# Fitting an antibody to a charged helix on a plant leucine-rich repeat protein

This site mixes charged and greasy side chains. A short helix carries arginines and a glutamate beside leucine and isoleucine, so a binder must cover nonpolar surface without burying a charge unpaired. The target is a leucine-rich repeat-containing N-terminal plant-type domain-containing protein from Solanaceae, and the binder is an antibody Fv.

Target sequence: MFFGILRLWVLLHLANGSLGCWEGERIALLKLKDSFNYPNGTALSSWGDKEEKDCCKWEKVSCSESTKRVTKLFLNRTRPLELRRIVDFSLETSLFLPFEELQELRLDSNGITGFNGVQKLNKLKMLDLSFNQLTEILSLSGLESLKI

Starting design: VH: EVKLHQSGAELVNPGASVKISCKAPGYDFTEHAMEWVKQRPGHGLEWIGEILPVIGKTNYNEKFKDKATFTADTSSNTAYMQLSSLTSDDSAVYYCAKLNFQYWGQGTTVTVSS VL: DIELTQSPSSMYASLGERVTITCKASQDVDGYVNWFQQKPGKSPKTLIYHADELADGVPSRFSGSGSGQDYSLIISSLEFEDMGIYYCLQLQRTLLTFGGGTKLELK

Structure prediction before any mutation:
Amino acid sequence: MFFGILRLWVLLHLANGSLGCWEGERIALLKLKDSFNYPNGTALSSWGDKEEKDCCKWEKVSCSESTKRVTKLFLNRTRPLELRRIVDFSLETSLFLPFEELQELRLDSNGITGFNGVQKLNKLKMLDLSFNQLTEILSLSGLESLKI
Amino acid sequence: EVKLHQSGAELVNPGASVKISCKAPGYDFTEHAMEWVKQRPGHGLEWIGEILPVIGKTNYNEKFKDKATFTADTSSNTAYMQLSSLTSDDSAVYYCAKLNFQYWGQGTTVTVSS
Amino acid sequence: DIELTQSPSSMYASLGERVTITCKASQDVDGYVNWFQQKPGKSPKTLIYHADELADGVPSRFSGSGSGQDYSLIISSLEFEDMGIYYCLQLQRTLLTFGGGTKLELK
Repeated sequence: MFFGILRLWVLLHLANGSLGCWEGERIALLKLKDSFNYPNGTALSSWGDKEEKDCCKWEKVSCSESTKRVTKLFLNRTRPLELRRIVDFSLETSLFLPFEELQELRLDSNGITGFNGVQKLNKLKMLDLSFNQLTEILSLSGLESLKI
Repeated sequence: EVKLHQSGAELVNPGASVKISCKAPGYDFTEHAMEWVKQRPGHGLEWIGEILPVIGKTNYNEKFKDKATFTADTSSNTAYMQLSSLTSDDSAVYYCAKLNFQYWGQGTTVTVSS
Repeated sequence: DIELTQSPSSMYASLGERVTITCKASQDVDGYVNWFQQKPGKSPKTLIYHADELADGVPSRFSGSGSGQDYSLIISSLEFEDMGIYYCLQLQRTLLTFGGGTKLELK
């Protein structure tokens, strides 16, 4: 009984580590893509490509080699230039909750005007928000480091 | 390549209004902002503002917010700029542009008579 | 507001000469600077996107460079058809601003 359970547990963990990115994080990345493109942007067109299902290999995404969890997101200059100027963009902080191992998040030059939600990203070591349109930065609690 | 076609030259009286049209061909109209630019003789280029036709959102240069009004008609792929309360300072060539200024209209000359 | 200061405001240059036009922003614009050429009676024509990206169909003698607050348009070897007025534009902020222009004339 317990040998079969232990073997299954080991095989499941080995399979996850060798198959690429976590499906929950892949879905979360696609939600970010949609948010950054509202209402009609075409940024991150390679995300969700049917030929590359391993989101750890997608542009602007970096994963831990050991866990295959997303640890870095390079989303600087990602929102289309016109949308940065014209469409108010309050960042939904809950969009980042699935990335439990996220350490670095670059969001500079995106036309961010504010934040929605009060989320803590406890493992986040670096956050870059420079070159945005922020008027209220002190509402960002739980961060270890911040670049504006 | 997108070609923008603007309405013809206007000669108008002080205090009147004028409406300049800018037609974008085909499929691209709603997906990108239409930009509006003013050029007076002996002066450079001056950005008036923009409209994103897919949602009708506008962004005006504060200097022109009481002078210019943007609209868009997605059924005809045509953007409009109305200039109100015209004075001699409004005599200029007005341009539309799209796709972060990659494509420019031919210009519309507005002359406000004295 | 971000002010763009172009230098020089006008210049004369000879055929084959290397020409440099500068655009200084009052604040860091993160490379979001475009360059335009305007010939008499014509609409502006885009030469350079995002500081250094050559627009399609523009001759390779045109190039752009710069970062932060300081940007340049370079014509490596001036040709007769290059006469006109050159403008920079910053697109970093919600208020877009043009430089004052540089008139380029042949000697």

Every structure here, and every verdict on whether binding rises, falls or holds, is computed rather than measured. Numbering is sequential along each chain. Binder residues are marked HC (heavy chain) or LC (light chain), and unmarked residues belong to the target.

## The helix from L81 to I86

The first candidate combines L to H at HC position 52, Y to F at LC position 32 and R to I at LC position 93. Its predicted affinity is severely compromised. In the starting design, HC L52 lies against P39 and I86, LC Y32 covers R77 and L81 and hydrogen-bonds to R84, and LC R93 grazes R85. Phenylalanine lacks tyrosine's hydroxyl, but the candidate cannot be placed reliably on the target, so the cause stays open.

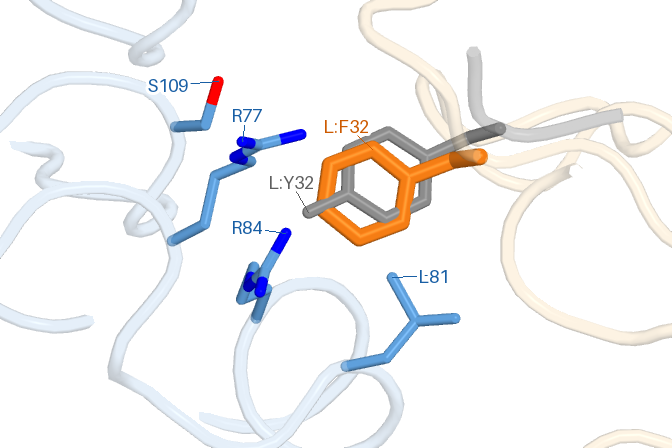
Y to F at LC position 32 near R77, L81 and R84, with the old side chain gray, the new one orange and the target blue. These views use one predicted model apiece and draw its polar contacts as dashes; the description keeps to bonds found in a majority of the models.

Next come V to S at HC position 54, T to S at position 58 and N to P at position 100. Predicted affinity increases, and this becomes the working design. HC S54 hydrogen-bonds to N40, which valine only brushed, while HC position 58 stays out of contact. HC P100 gives up asparagine's hydrogen bonds to E82 and R85 and only skims L81.

The surroundings shift too. HC L52 reaches E82, HC L99 reaches L81 and HC N59 bonds to the R85 backbone, while the salt bridge from HC E35 to R85 lapses. The gain may reflect this overall reseating, and no single replacement can claim it.

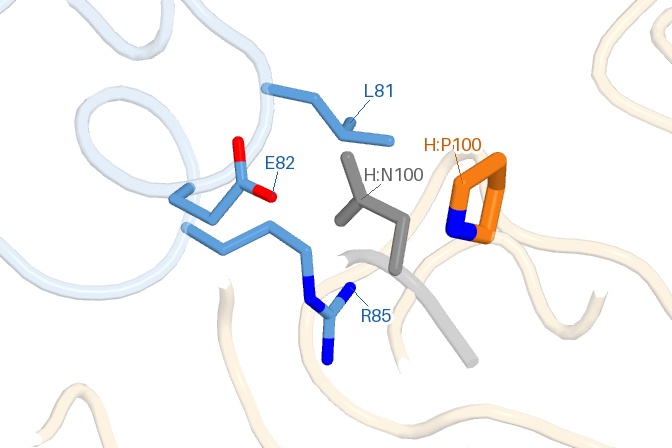
N to P at HC position 100, with L81, E82 and R85.

## R77 and the flanks of the helix

Relative to the working design, D to E at LC position 30 makes the modelled interaction much weaker. In CDR-L1, LC D30 holds R77 through a salt bridge and a backbone hydrogen bond. Glutamate loses both, though it keeps S109 and F131 and remains near the like-charged D108. The longer side chain probably retains that repulsion without the compensating ion pair.

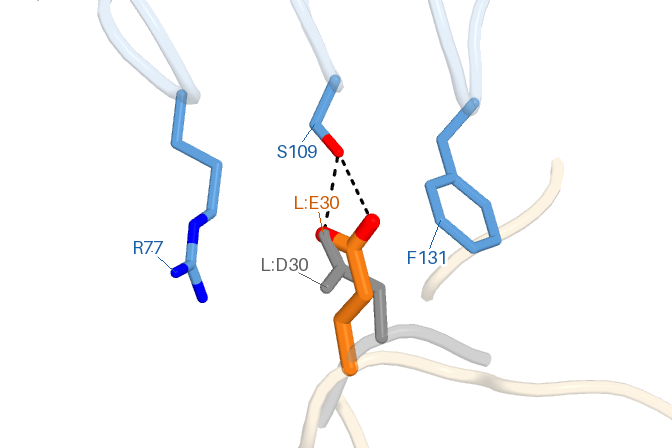
D to E at LC position 30, with R77, S109 and F131.

With K to L at HC position 57, the binder is predicted to grip the target less well. Leucine settles against I86, which lysine hardly touches in the working design. That added nonpolar contact does not explain the decline.

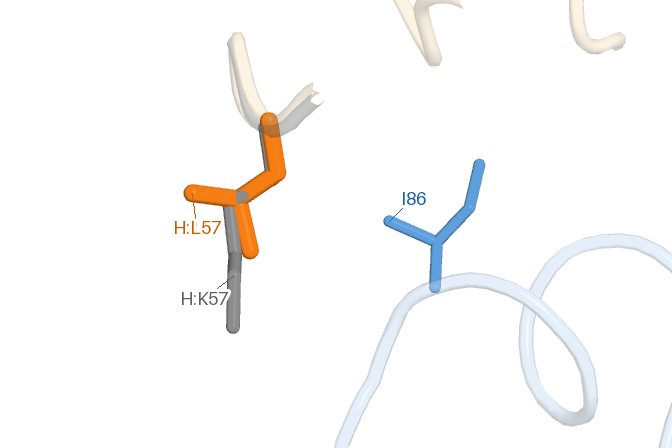
K to L at HC position 57, beside I86.

According to the prediction, D to W at LC position 30 binds worse than the working design. Tryptophan rests on S109 and F131 but forfeits the bonds to R77 and S109, and a new hydrogen bond from LC T94 to Q133 does not make up the difference. As with glutamate, losing R77 is a plausible cause.

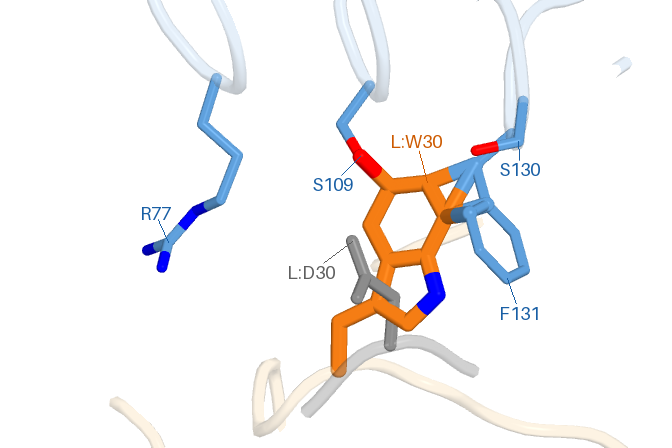
D to W at LC position 30, with R77, S109 and F131.

The candidate bearing A to S at HC position 33, L to Q at HC position 52 and R to N at LC position 93 is expected to engage far less tightly. Beforehand, HC A33 grazes E82 and I86, HC L52 lies against both, and LC R93 makes a backbone hydrogen bond with R85. Added polarity beside I86 may be costly, but no trustworthy binding geometry emerges to show it.

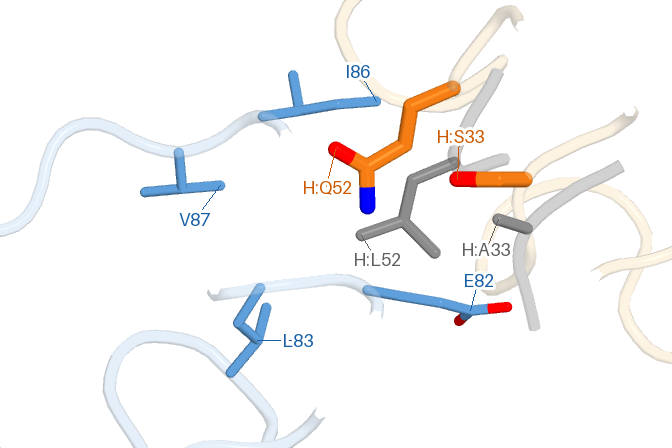
L to Q at HC position 52 and A to S at HC position 33, near E82 and I86.

For Y to E at LC position 32, predicted affinity is improved, and the replacement joins the working design. Tyrosine leaned on R77 and hydrogen-bonded to R84, whereas glutamate forms a salt bridge with R77. LC H50 also comes against R77, while LC D30 lets go of it. Unlike the replacements at LC position 30, this one supplies another acidic partner for the arginine, which may be why that loss is tolerated.

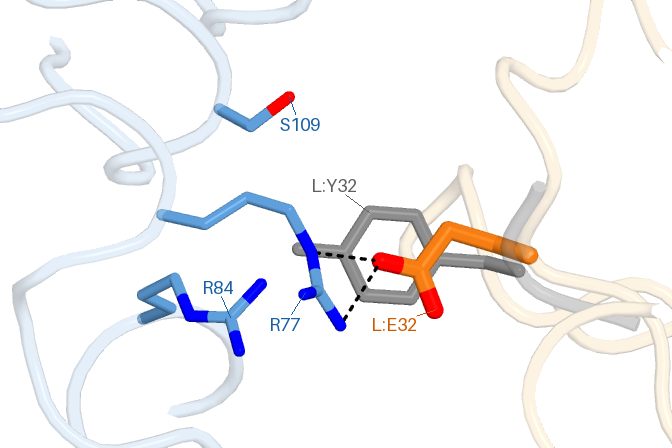
Y to E at LC position 32, with R77, R84 and S109.

## The light-chain loops around R85 and L81

The next candidate carries G to D at LC position 31, R to H at position 93 and L to T at position 96. Its computed affinity is roughly maintained, so the working design stands. LC position 31 makes no lasting contact, and LC H93 preserves the backbone bond with R85. LC T96 hydrogen-bonds to R85 where leucine simply pressed against it, and HC E35 regains its salt bridge there. HC L52 and HC K57 lose contacts with I86, perhaps offsetting those gains.

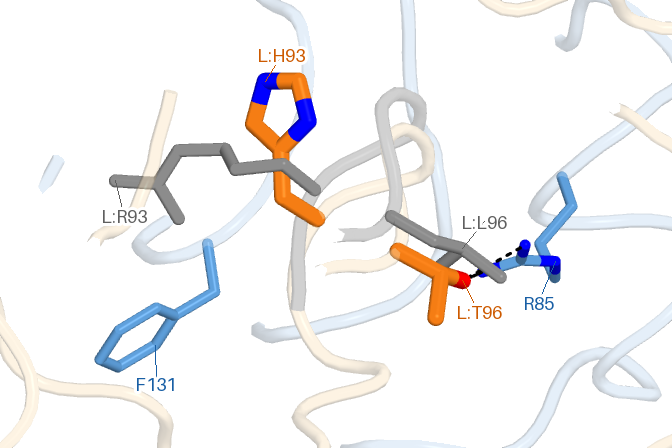
R to H at LC position 93 and L to T at LC position 96, with R85 and F131.

Combining Q to D at HC position 102 with G to D at LC position 31 and R to H at LC position 93 makes the modelled interaction neither stronger nor weaker. Neither aspartate steadily touches the target, just like the residues they replace. The bond from LC position 93 to R85 survives, as a backbone interaction can, and nothing is carried forward.

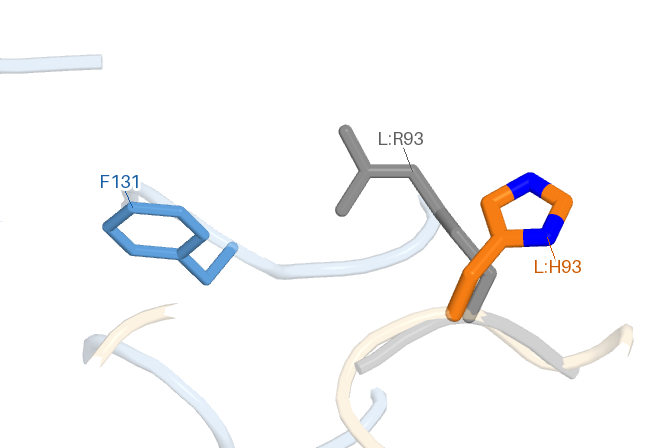
R to H at LC position 93, with F131.

With H to W at LC position 50, R to H at position 93 and L to T at position 96, the binder is predicted to grip better, and all three enter the working design. In CDR-L2, LC W50 lies on L81, whereas histidine lay on R77. LC H93 now only brushes R85, but LC T96 and HC E35 again bond to it. HC L52 keeps I86 this time, although HC K57 still loses its hydrogen bond there.

The same two CDR-L3 replacements gave no net gain earlier, which points toward the large nonpolar ring on L81. That remains an inference, since the earlier candidate also carried LC D31.

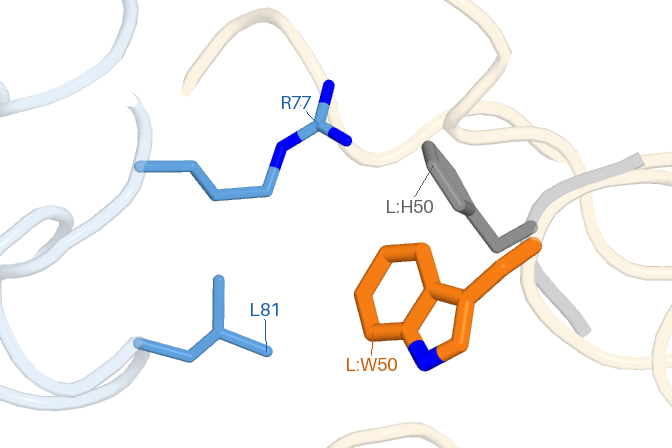
H to W at LC position 50, with R77 and L81.

## E82 and its neighbours

According to the prediction, H to K at HC position 32, L to E at HC position 99 and T to D at LC position 94 together bind far worse. HC K32 turns a hydrogen bond with E82 into a salt bridge. However, HC E99 abandons leucine's contacts with L81, E82 and R85, and LC D94 loses threonine's backbone bond and close fit with R85. LC D30 and LC E32 both lose salt bridges to R77, and LC W50 leaves L81. The new ion pair apparently cannot pay for such broad disruption.

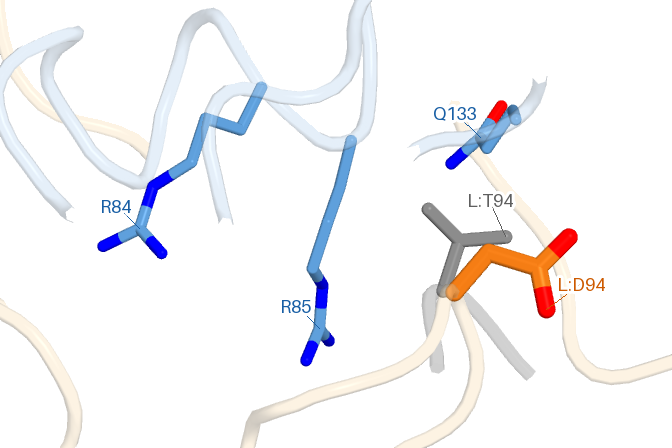
T to D at LC position 94, with R84, R85 and Q133.

The candidate bearing H to R at HC position 32, A to H at position 33 and N to D at position 59 is expected to engage much less tightly. HC R32 rests on E82 without histidine's hydrogen bond, while HC H33 bonds to E82, which alanine barely reached. HC D59 loses the R85 backbone, consistent with a carboxylate being unable to donate a hydrogen bond. Contacts from HC E50 to I86, HC L52 to E82 and HC S54 to N40 also vanish, suggesting that extra bulk displaces CDR-H2.

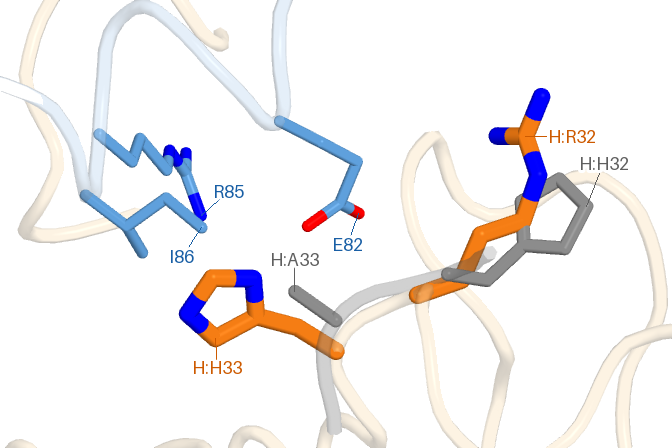
A to H at HC position 33 and H to R at HC position 32, with E82, R85 and I86.

For L to A at HC position 52, P to K at HC position 100 and E to D at LC position 32, predicted affinity is sharply reduced. HC A52 loses E82 and scarcely reaches I86. HC K100 covers L81 better than proline but brings positive charge near R84. LC E32 by now bridges to both R77 and R84, and the shorter aspartate keeps only R84. Any of these could contribute.

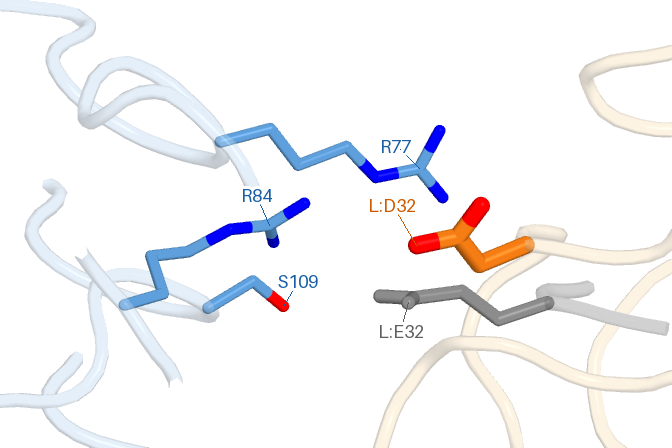
E to D at LC position 32, with R77, R84 and S109.

With L to H at HC position 52 alone, predicted affinity decreases. Histidine touches E82 and I86 as leucine does, and HC N59 takes over from HC E50 against I86. These similar contacts explain little, though a polar ring may suit I86 less well. Together with the glutamine and alanine candidates, this suggests a preference for a sizeable nonpolar side chain.

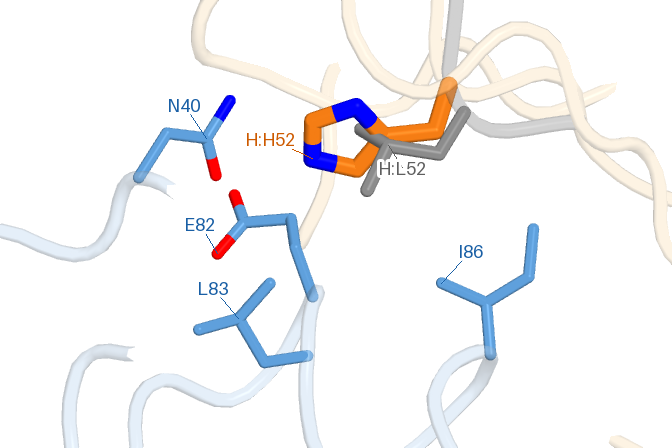
L to H at HC position 52, with N40, E82 and I86.

## What the site asks of a binder

The best design overall carries HC S54, S58 and P100 with LC E32, W50, H93 and T96. It is predicted to bind far better than the starting design, with a confidently modelled interface.

Final design: VH: EVKLHQSGAELVNPGASVKISCKAPGYDFTEHAMEWVKQRPGHGLEWIGEILPSIGKSNYNEKFKDKATFTADTSSNTAYMQLSSLTSDDSAVYYCAKLPFQYWGQGTTVTVSS VL: DIELTQSPSSMYASLGERVTITCKASQDVDGEVNWFQQKPGKSPKTLIYWADELADGVPSRFSGSGSGQDYSLIISSLEFEDMGIYYCLQLQHTLTTFGGGTKLELK

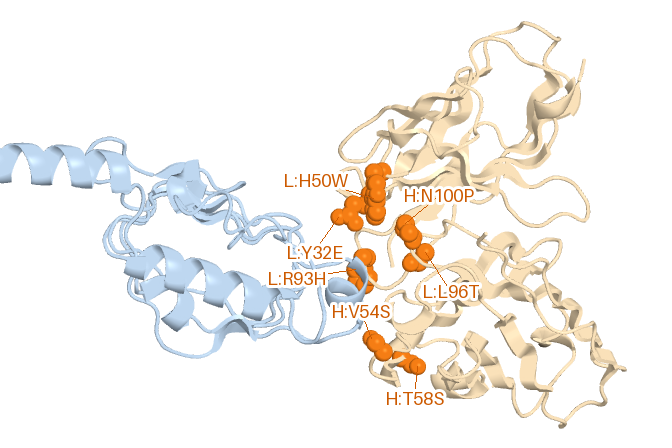
The whole final complex, with the target pale blue, the binder pale orange and side chains that differ from the start as orange spheres.

The predictions favor well-placed acids around the arginines. LC D30 and LC E32 pair with R77, and LC E32 also reaches R84. HC E35 and HC E50 pair with R85, supported by hydrogen bonds from HC N59, LC T94 and LC T96.

The favored design covers the helix with nonpolar side chains, placing LC W50 and HC L99 on L81 and HC L52 on I86. At the margins, HC H32 and HC S54 hydrogen-bond to E82 and N40, while LC D28, D30 and Q92 lie against F131.

The predictions discourage lengthening or enlarging LC D30, and putting histidine at HC position 52 or leucine at HC position 57. More tentatively, because these came in combinations, they argue against shortening LC E32, charging HC position 99 or 100, and crowding E82. Acids added away from the contact surface show no predicted benefit.